Student: The target is an S1 motif domain-containing protein from Dactylosporangium.

Target sequence: MTRSEGWDQFAATHRAGDVVDGVVTRLAPFGVFLYVGGDVPALLVTDARPAVGTTLPVRVKEIDPVKHRVALTEA

Starting nanobody: QVQLQESGGGLVQAGGSLRVSCAASGRTVSEIVMAWFRQAPGKEREFLAAMFRSGSTSYGDSVRGRFTISRDYAKNSVDLQLDGLRPEDTAVYYCAADDPRSTRVGGDYFGYWGQGTQVTVSS

Computed backbone of the complex, before any changes:
Amino acid sequence: MTRSEGWDQFAATHRAGDVVDGVVTRLAPFGVFLYVGGDVPALLVTDARPAVGTTLPVRVKEIDPVKHRVALTEA
Amino acid sequence: QVQLQESGGGLVQAGGSLRVSCAASGRTVSEIVMAWFRQAPGKEREFLAAMFRSGSTSYGDSVRGRFTISRDYAKNSVDLQLDGLRPEDTAVYYCAADDPRSTRVGGDYFGYWGQGTQVTVSS
Repeated sequence: MTRSEGWDQFAATHRAGDVVDGVVTRLAPFGVFLYVGGDVPALLVTDARPAVGTTLPVRVKEIDPVKHRVALTEA
Repeated sequence: QVQLQESGGGLVQAGGSLRVSCAASGRTVSEIVMAWFRQAPGKEREFLAAMFRSGSTSYGDSVRGRFTISRDYAKNSVDLQLDGLRPEDTAVYYCAADDPRSTRVGGDYFGYWGQGTQVTVSS
């Protein structure tokens, strides 16, 4: 499966409230950036500091169909 | 639904201080993550400070040691004390919030934003 197919499949198969695995891509002072669904950009606003590359469970808060990204909250 | 209103901006001389305040309605400040950003003309929006629900805080590198974020439960606000101001601190200061129990389409990183308050630092 290519990275370009990640958004369409993720948006079609998930909704707010779902718990998914996210892979940490970058830490920011206000939170954690992740990929969900392999390549869909997502942000968890948190003071947690997991290592880059860590997989952690996260809850979908909102799937943004304009910017093709996901807002997360803690699972 | 969270609504945010900034206040306390103004004109100040270099080396001076200001306190900007962000009043929240719809939720108490302990139920949401609140943060301050700023944006100067022609520049990208810059993170300044966050107050997490736990009471822990985080600061951007450019302002650490000069700015202090705090919660005021009586006013239901999150305030940013701006000390040691420099002309390069001139910007519109924005309050933002993340509410884990609410969703909102269109927010960059945070779902709720205030209208901003202008801080101008003269030399």

Tutor: Every structure and every effect on binding here is computed, and none is measured.

Student: Numbering each chain sequentially, the first step makes two changes to the nanobody, S58W in CDR2 and V105S in CDR3. How does it fare?

Tutor: It scores below the starting design, which remains the running best. Binder Ser58 rests against the target's Pro29 and hydrogen-bonds to its backbone. Tryptophan keeps the contact and reaches the target's Arg49, but gives up the bond. Binder Ser105 keeps valine's contacts with the target's Glu62 and adds a hydrogen bond to it. The lost bond at position 58 may outweigh these additions, though the two changes cannot be judged separately.

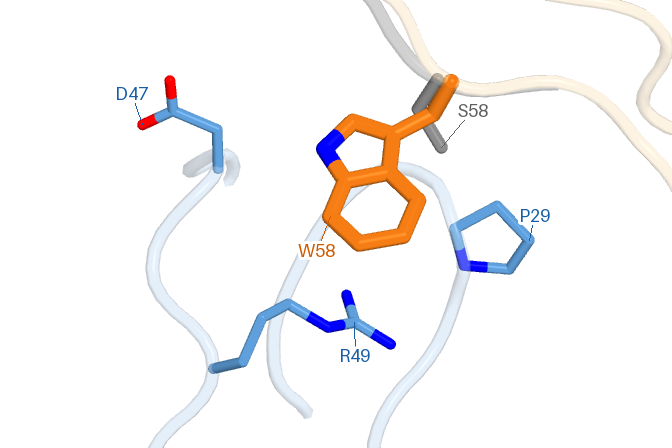
S58W beside target Pro29, Asp47 and Arg49, with the old side chain gray, the new one orange and the target's residues blue. These views use one predicted model apiece and draw its polar contacts as dashes; the text goes by what most predictions agree on, which may be fewer bonds.

Student: What does D99Y do in CDR3?

Tutor: It is expected to hurt. Binder Asp99 uses its backbone to hydrogen-bond to the target's Lys61, whereas tyrosine only grazes that lysine. Tyrosine has the same backbone atoms to offer, so the aspartate side chain may help shape the loop to present them.

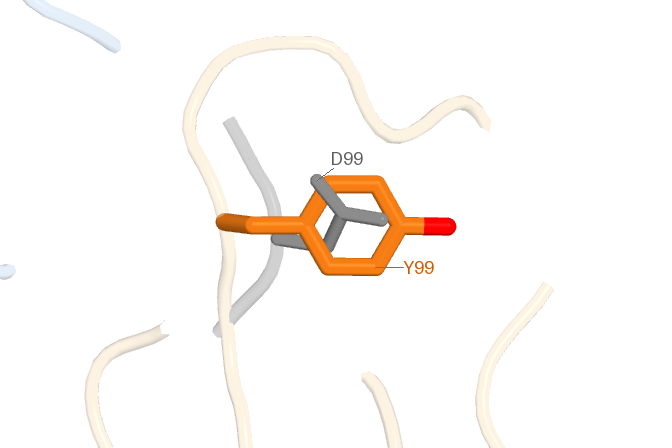
D99Y, with no target residue close enough to be drawn.

Student: And F110Y, further along that loop?

Tutor: The modelled interaction gets weaker. Either ring lies against the target's Phe30 and Val45, and binder Val105 even gains a contact with the target's Ala71, so the contacts do not explain the loss. Possibly tyrosine's hydroxyl is poorly accommodated beside these nonpolar residues.

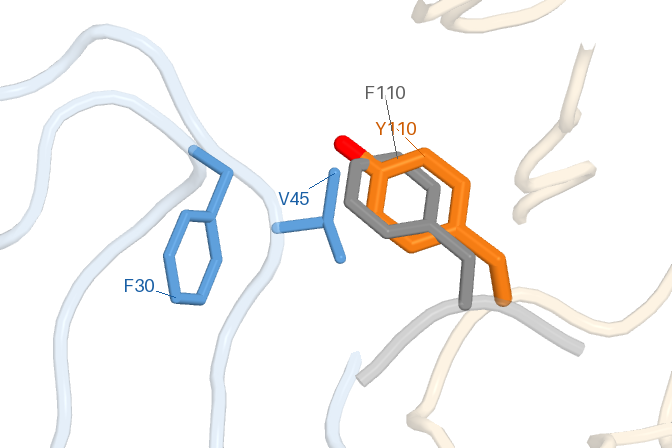
F110Y with target Phe30 and Val45.

Student: Next door, Y109W exchanges one aromatic residue for another. What happens?

Tutor: The prediction is about level, and the change is not kept. Binder Tyr109 sits against the target's Phe33 and Leu43. Tryptophan keeps both and extends to the target's Ala42 and Arg69. There seems to be room for a larger ring, but touching more residues brings no clear advantage.

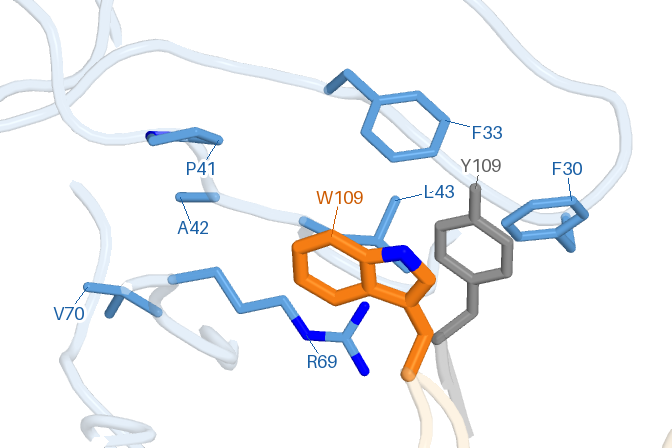
Y109W among target residues including Phe33, Ala42, Leu43 and Arg69.

Student: How about F52R in CDR2 together with D108Y in CDR3?

Tutor: That is a large predicted loss. In the running best, binder Phe52 lies against the target's Phe30, Thr46 and Asp47, while binder Asp108 forms salt bridges with the target's Lys67 and Arg69. The variant cannot be placed reliably on the target, so its contacts are unknown. Replacing a nonpolar ring with a charge could be responsible, as could removing the acid from those bridges.

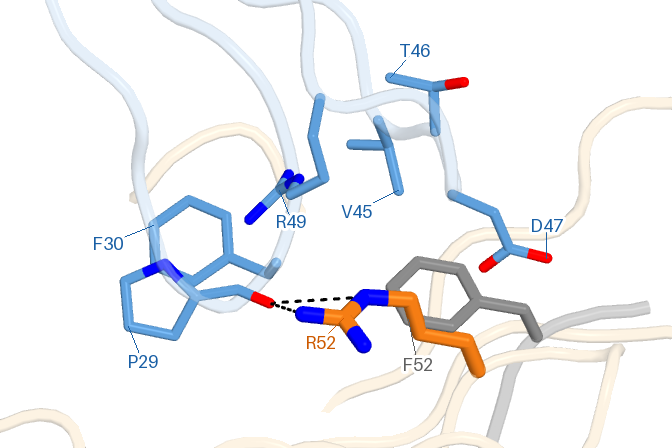
F52R near target residues including Phe30, Thr46 and Asp47.

Student: What comes of G106Q in CDR3?

Tutor: It makes little predicted difference, so glycine stays. Binder Gly106 only brushes the target's Glu62 and Asp64, and glutamine finds no lasting partner. The added side chain seems neither to grip the target nor to obstruct it.

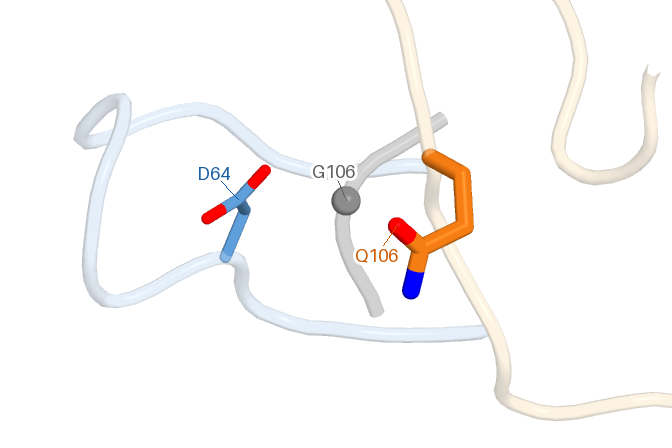
G106Q beside target Asp64.

Student: What about F52M on its own?

Tutor: It comes out far behind in the prediction. Methionine meets the same target residues as phenylalanine, namely Phe30, Thr46 and Asp47. Elsewhere, binder Phe110 loses the target's Val45, while binder Val105 picks up the target's Lys61 and Ala71. Being nonpolar is apparently not enough at position 52. A flat, rigid ring may give a fit that a flexible chain cannot reproduce.

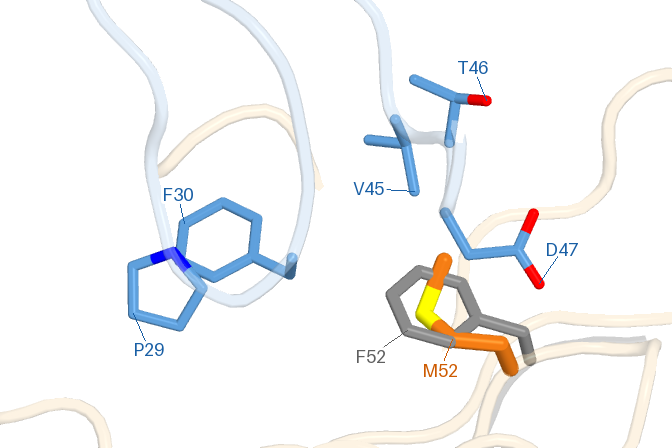
F52M with target Pro29, Phe30, Val45, Thr46 and Asp47.

Student: The next step pairs F52I with G107E. What is the result?

Tutor: It scores far below the running best, with no trustworthy arrangement of the complex. Isoleucine puts a branched chain where the binder's ring meets the target's Phe30. Binder Gly107 only skims the target's Arg69, and although glutamate could in principle pair with arginine, it also restricts the backbone more than glycine does. Either change could contribute.

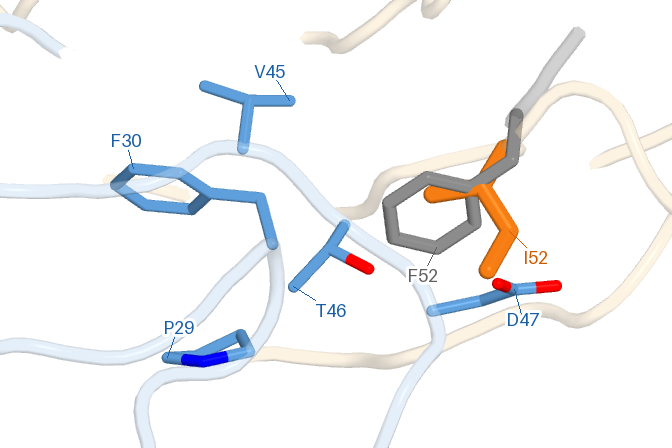
F52I and nearby target residues, including Phe30, Thr46 and Asp47.

Student: How does S56Y fare in CDR2?

Tutor: It is a predicted loss. Binder Ser56 hydrogen-bonds to the target's Asp47, while tyrosine merely leans on it. Both have a hydroxyl, but tyrosine carries it much farther from the backbone, probably too far to meet the same carboxylate.

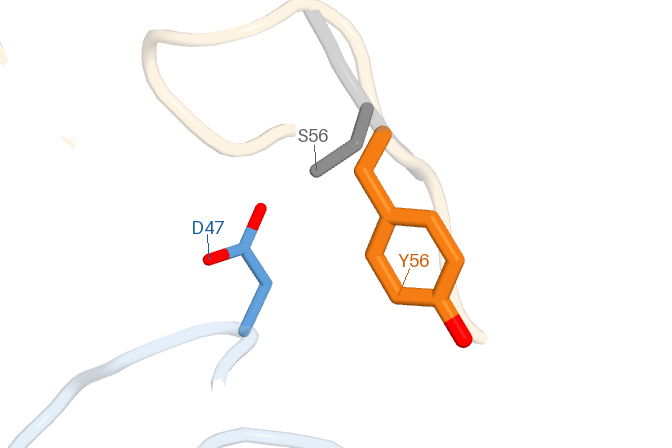
S56Y beside target Asp47.

Student: Suppose one ring gains a hydroxyl and another loses one, with F52Y and Y109F?

Tutor: The modelled interaction gets much weaker. Binder Tyr52 hydrogen-bonds to the backbone of the target's Phe30 and Thr46, but loses the ring's close fit against Phe30. Binder Phe109 keeps the target's Leu43 and trades Phe33 for Arg69 and Ala71. Binder Ser58 and Phe110 also stop resting against the target's Pro29 and Val45, respectively. The new bonds seem not to repay the disturbed nonpolar contacts, though neither change can be blamed alone.

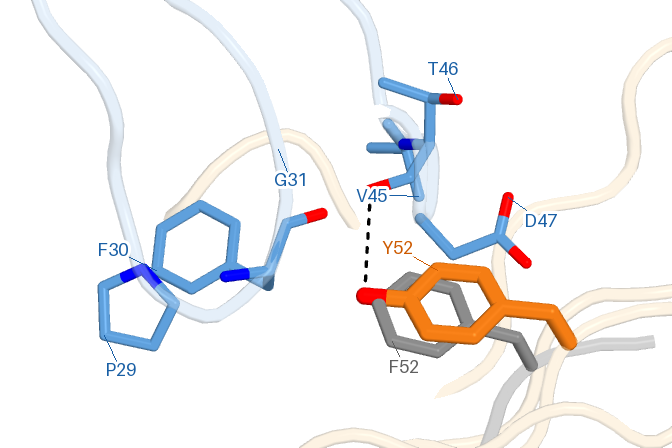
F52Y with target residues including Phe30, Gly31, Thr46 and Asp47.

Student: What happens with R104N and F110W, both in CDR3?

Tutor: The pair comes out ahead in the prediction, and both changes carry forward into a new running best. Binder Asn104, like the arginine, hardly reaches the target's Glu62. Binder Trp110, like the phenylalanine, lies against the target's Phe30 and Val45. With the partners unchanged, the contacts leave the gain unexplained. The broader ring may cover that nonpolar patch better, or losing the arginine may suit the loop, but this step cannot separate the two.

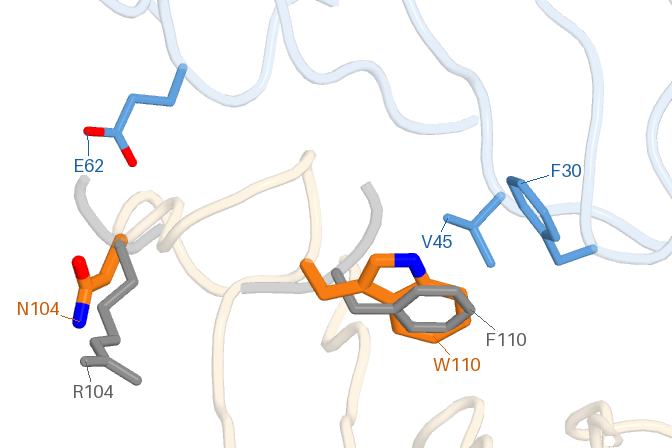
F110W and R104N with target Phe30, Val45 and Glu62.

Student: From that design, what do F52S and P100R do?

Tutor: They are expected to hurt badly, and neither is kept. No dependable placement on the target emerges. Serine is probably too small to cover the surface under binder Phe52. Binder Pro100, in CDR3, touches the target's Thr73, and replacing it could both disturb that contact and loosen the loop.

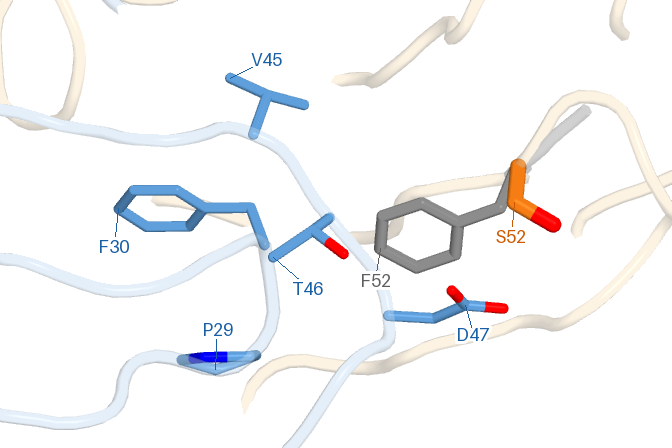
F52S laid onto the earlier design's pose, near target residues including Phe30, Thr46 and Asp47.

Student: And T103Y in CDR3?

Tutor: The modelled interaction gets stronger, and Tyr103 joins the running best. Just before this change, binder Thr103 rests only on the target's Ala16. Tyrosine spreads across the target's Ala16, Gly17, Arg59, Val60 and Lys61, and binder Asn104 gains a hydrogen bond from its backbone to that of Lys61. An aromatic ring can lie along backbone and the hydrocarbon parts of long charged side chains, so it plausibly fills unused surface and settles the loop against the target's strand.

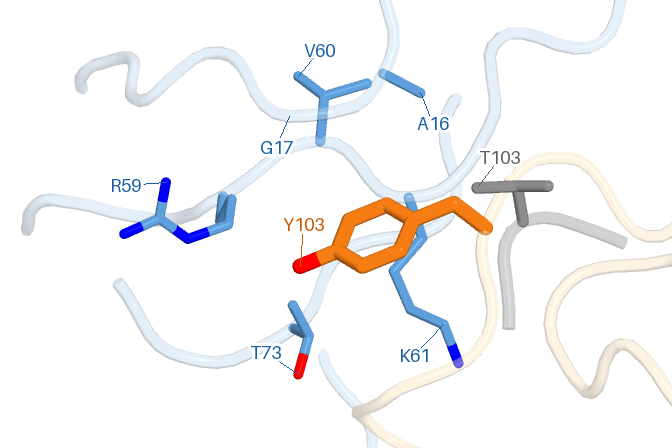
T103Y with target Ala16, Gly17, Arg59, Val60, Lys61 and Thr73.

Student: Beside it, S102K adds a positive charge. How does that compare?

Tutor: It scores about the same, so serine stays. Both residues make only glancing contact with the target's Lys61, and binder Tyr103 loses its contact with the target's Val60 at no clear cost. Position 102 appears to lie at the fringe of the interface.

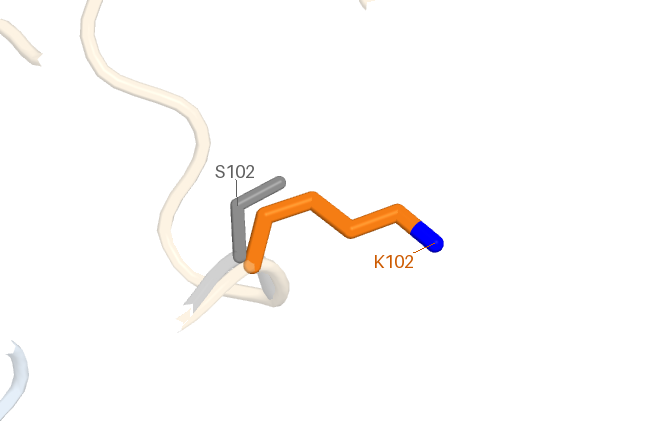
S102K, with no target residue near enough to be shown.

Student: D99E keeps the charge and lengthens the side chain by one carbon. What follows?

Tutor: A large predicted loss. Binder Glu99 lacks aspartate's backbone hydrogen bond to the target's Lys61, and binder Tyr103 comes away from the target's Ala16, Val60 and Lys61. Binder Pro100 and Tyr109 make new contacts with that lysine, evidently without compensating. Since tyrosine and glutamate both lose the bond at position 99, aspartate's particular geometry probably supports the loop in a way that charge alone cannot.

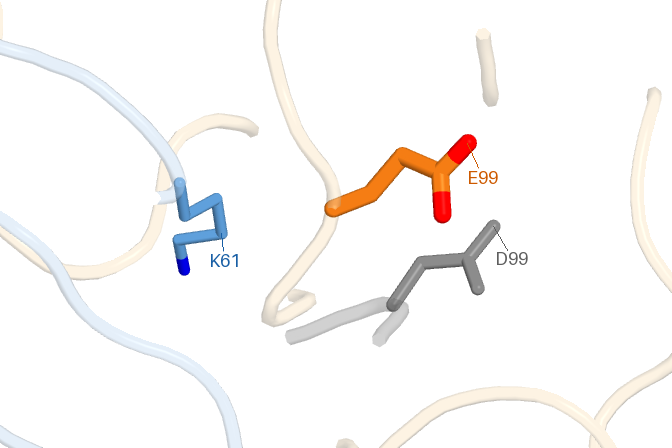
D99E beside target Lys61.

Student: What about F52R combined with Y103P?

Tutor: This falls far behind in the prediction, and the complex is too uncertain to read contacts from. The binder loses the ring facing the target's Phe30 and the ring spanning the target's Ala16 and Lys61, while proline also constrains the CDR3 backbone. Both variants containing Arg52 fare poorly, but neither isolates it.

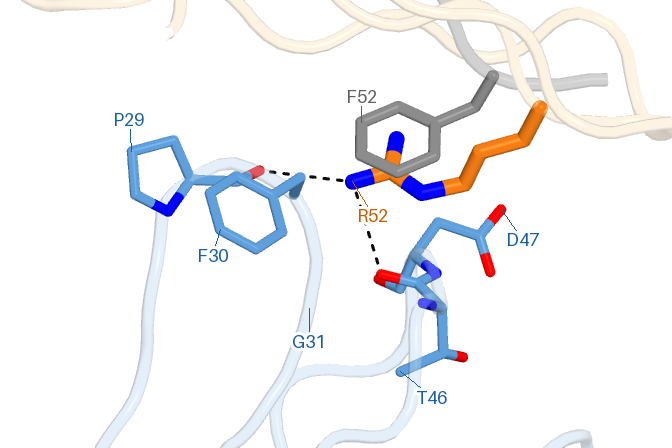
F52R with target Pro29, Phe30, Gly31, Thr46 and Asp47.

Student: How do D98F and S102E fare together?

Tutor: They score far below the running best, and the variant has no reliable position on the target. Binder Asp98 touches the target's Val45 and forms a salt bridge with Lys61, which phenylalanine cannot do. Binder Ser102 scarcely meets that lysine and tolerates S102K, so D98F is the likelier cause, although glutamate at 102 is never tried alone.

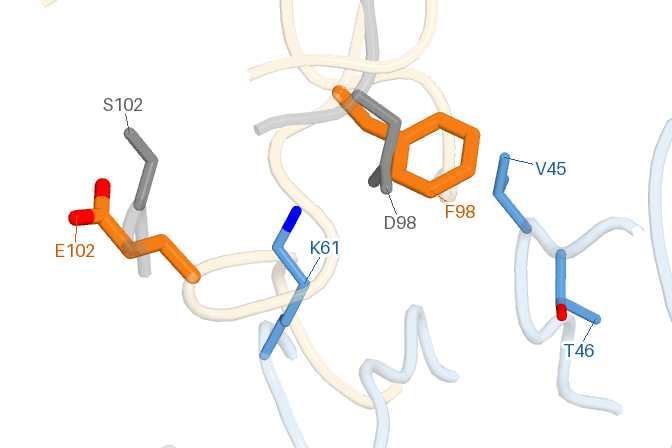
D98F and S102E laid onto the earlier design's pose, with target Val45, Thr46 and Lys61.

Student: And F52N by itself?

Tutor: It is expected to hurt greatly, leaving no convincing model of the complex. Asparagine is smaller and polar, and presumably cannot replace the ring against the target's Phe30, Thr46 and Asp47. As with F52M, there is no second change to share the blame.

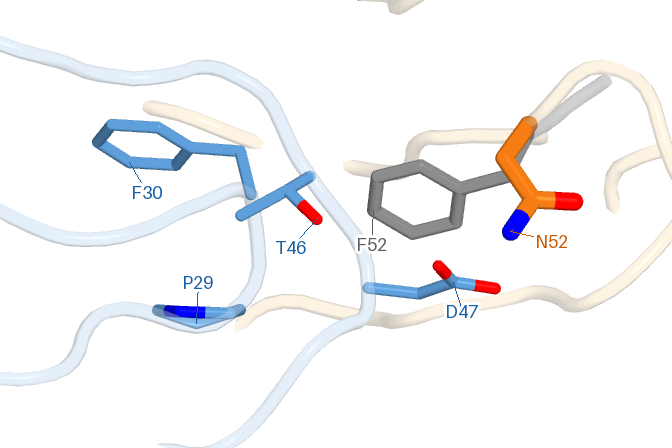
F52N laid onto the earlier design's pose, with target Pro29, Phe30, Thr46 and Asp47.

Student: Which design is best overall?

Tutor: The one carrying T103Y, R104N and F110W. It scores above the start, and its interface is predicted with confidence.

Final sequence: QVQLQESGGGLVQAGGSLRVSCAASGRTVSEIVMAWFRQAPGKEREFLAAMFRSGSTSYGDSVRGRFTISRDYAKNSVDLQLDGLRPEDTAVYYCAADDPRSYNVGGDYWGYWGQGTQVTVSS

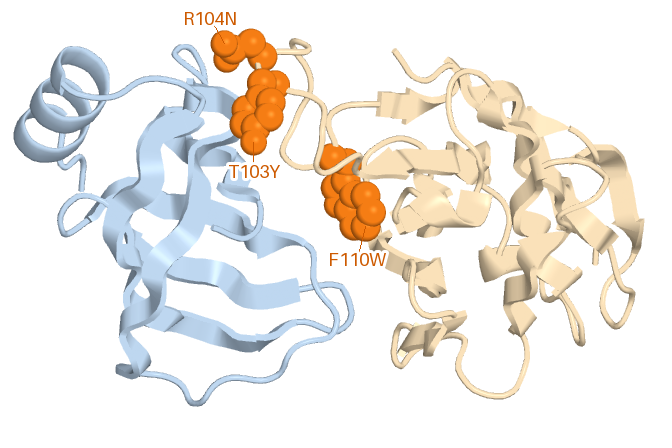
The whole final complex, with the target pale blue, the binder pale orange and the side chains changed by T103Y, R104N and F110W as orange spheres.

Student: So what does this target want from a binder?

Tutor: The predictions favor aromatic cover for its nonpolar surface. Binder Phe47 in the framework, Phe52 and Trp110 gather around the target's Phe30, with binder Val33 and Trp110 against Val45. The gain with Trp110 is seen only alongside Asn104. Binder Tyr109 covers the target's Phe33 and Leu43, where tryptophan does about as well. Tyrosine at binder position 103, across the target's Ala16, Gly17 and Arg59 to Lys61, is the one predicted gain traceable to a single change.

Around those rings, the predictions favor short polar side chains. Binder Ser54 and Ser56 hydrogen-bond to the target's Asp47, and binder Ser58 to the backbone of Pro29. Binder Asp98 pairs with the target's Lys61, and binder Asp108 with Lys67 and Arg69. The CDR3 backbone adds bonds to the target's Lys61 and Glu62 through positions 99, 104 and 106.

They argue against replacing binder Phe52, since every variant lacking it falls far behind, and against replacing Asp99, even with glutamate. Tyrosine at 56 or 110 is also expected to hurt, and removing Ser58, Asp98 or Asp108 looks risky, though that evidence comes from paired changes. Lysine at 102 and glutamine at 106 are tolerated but bring no predicted gain.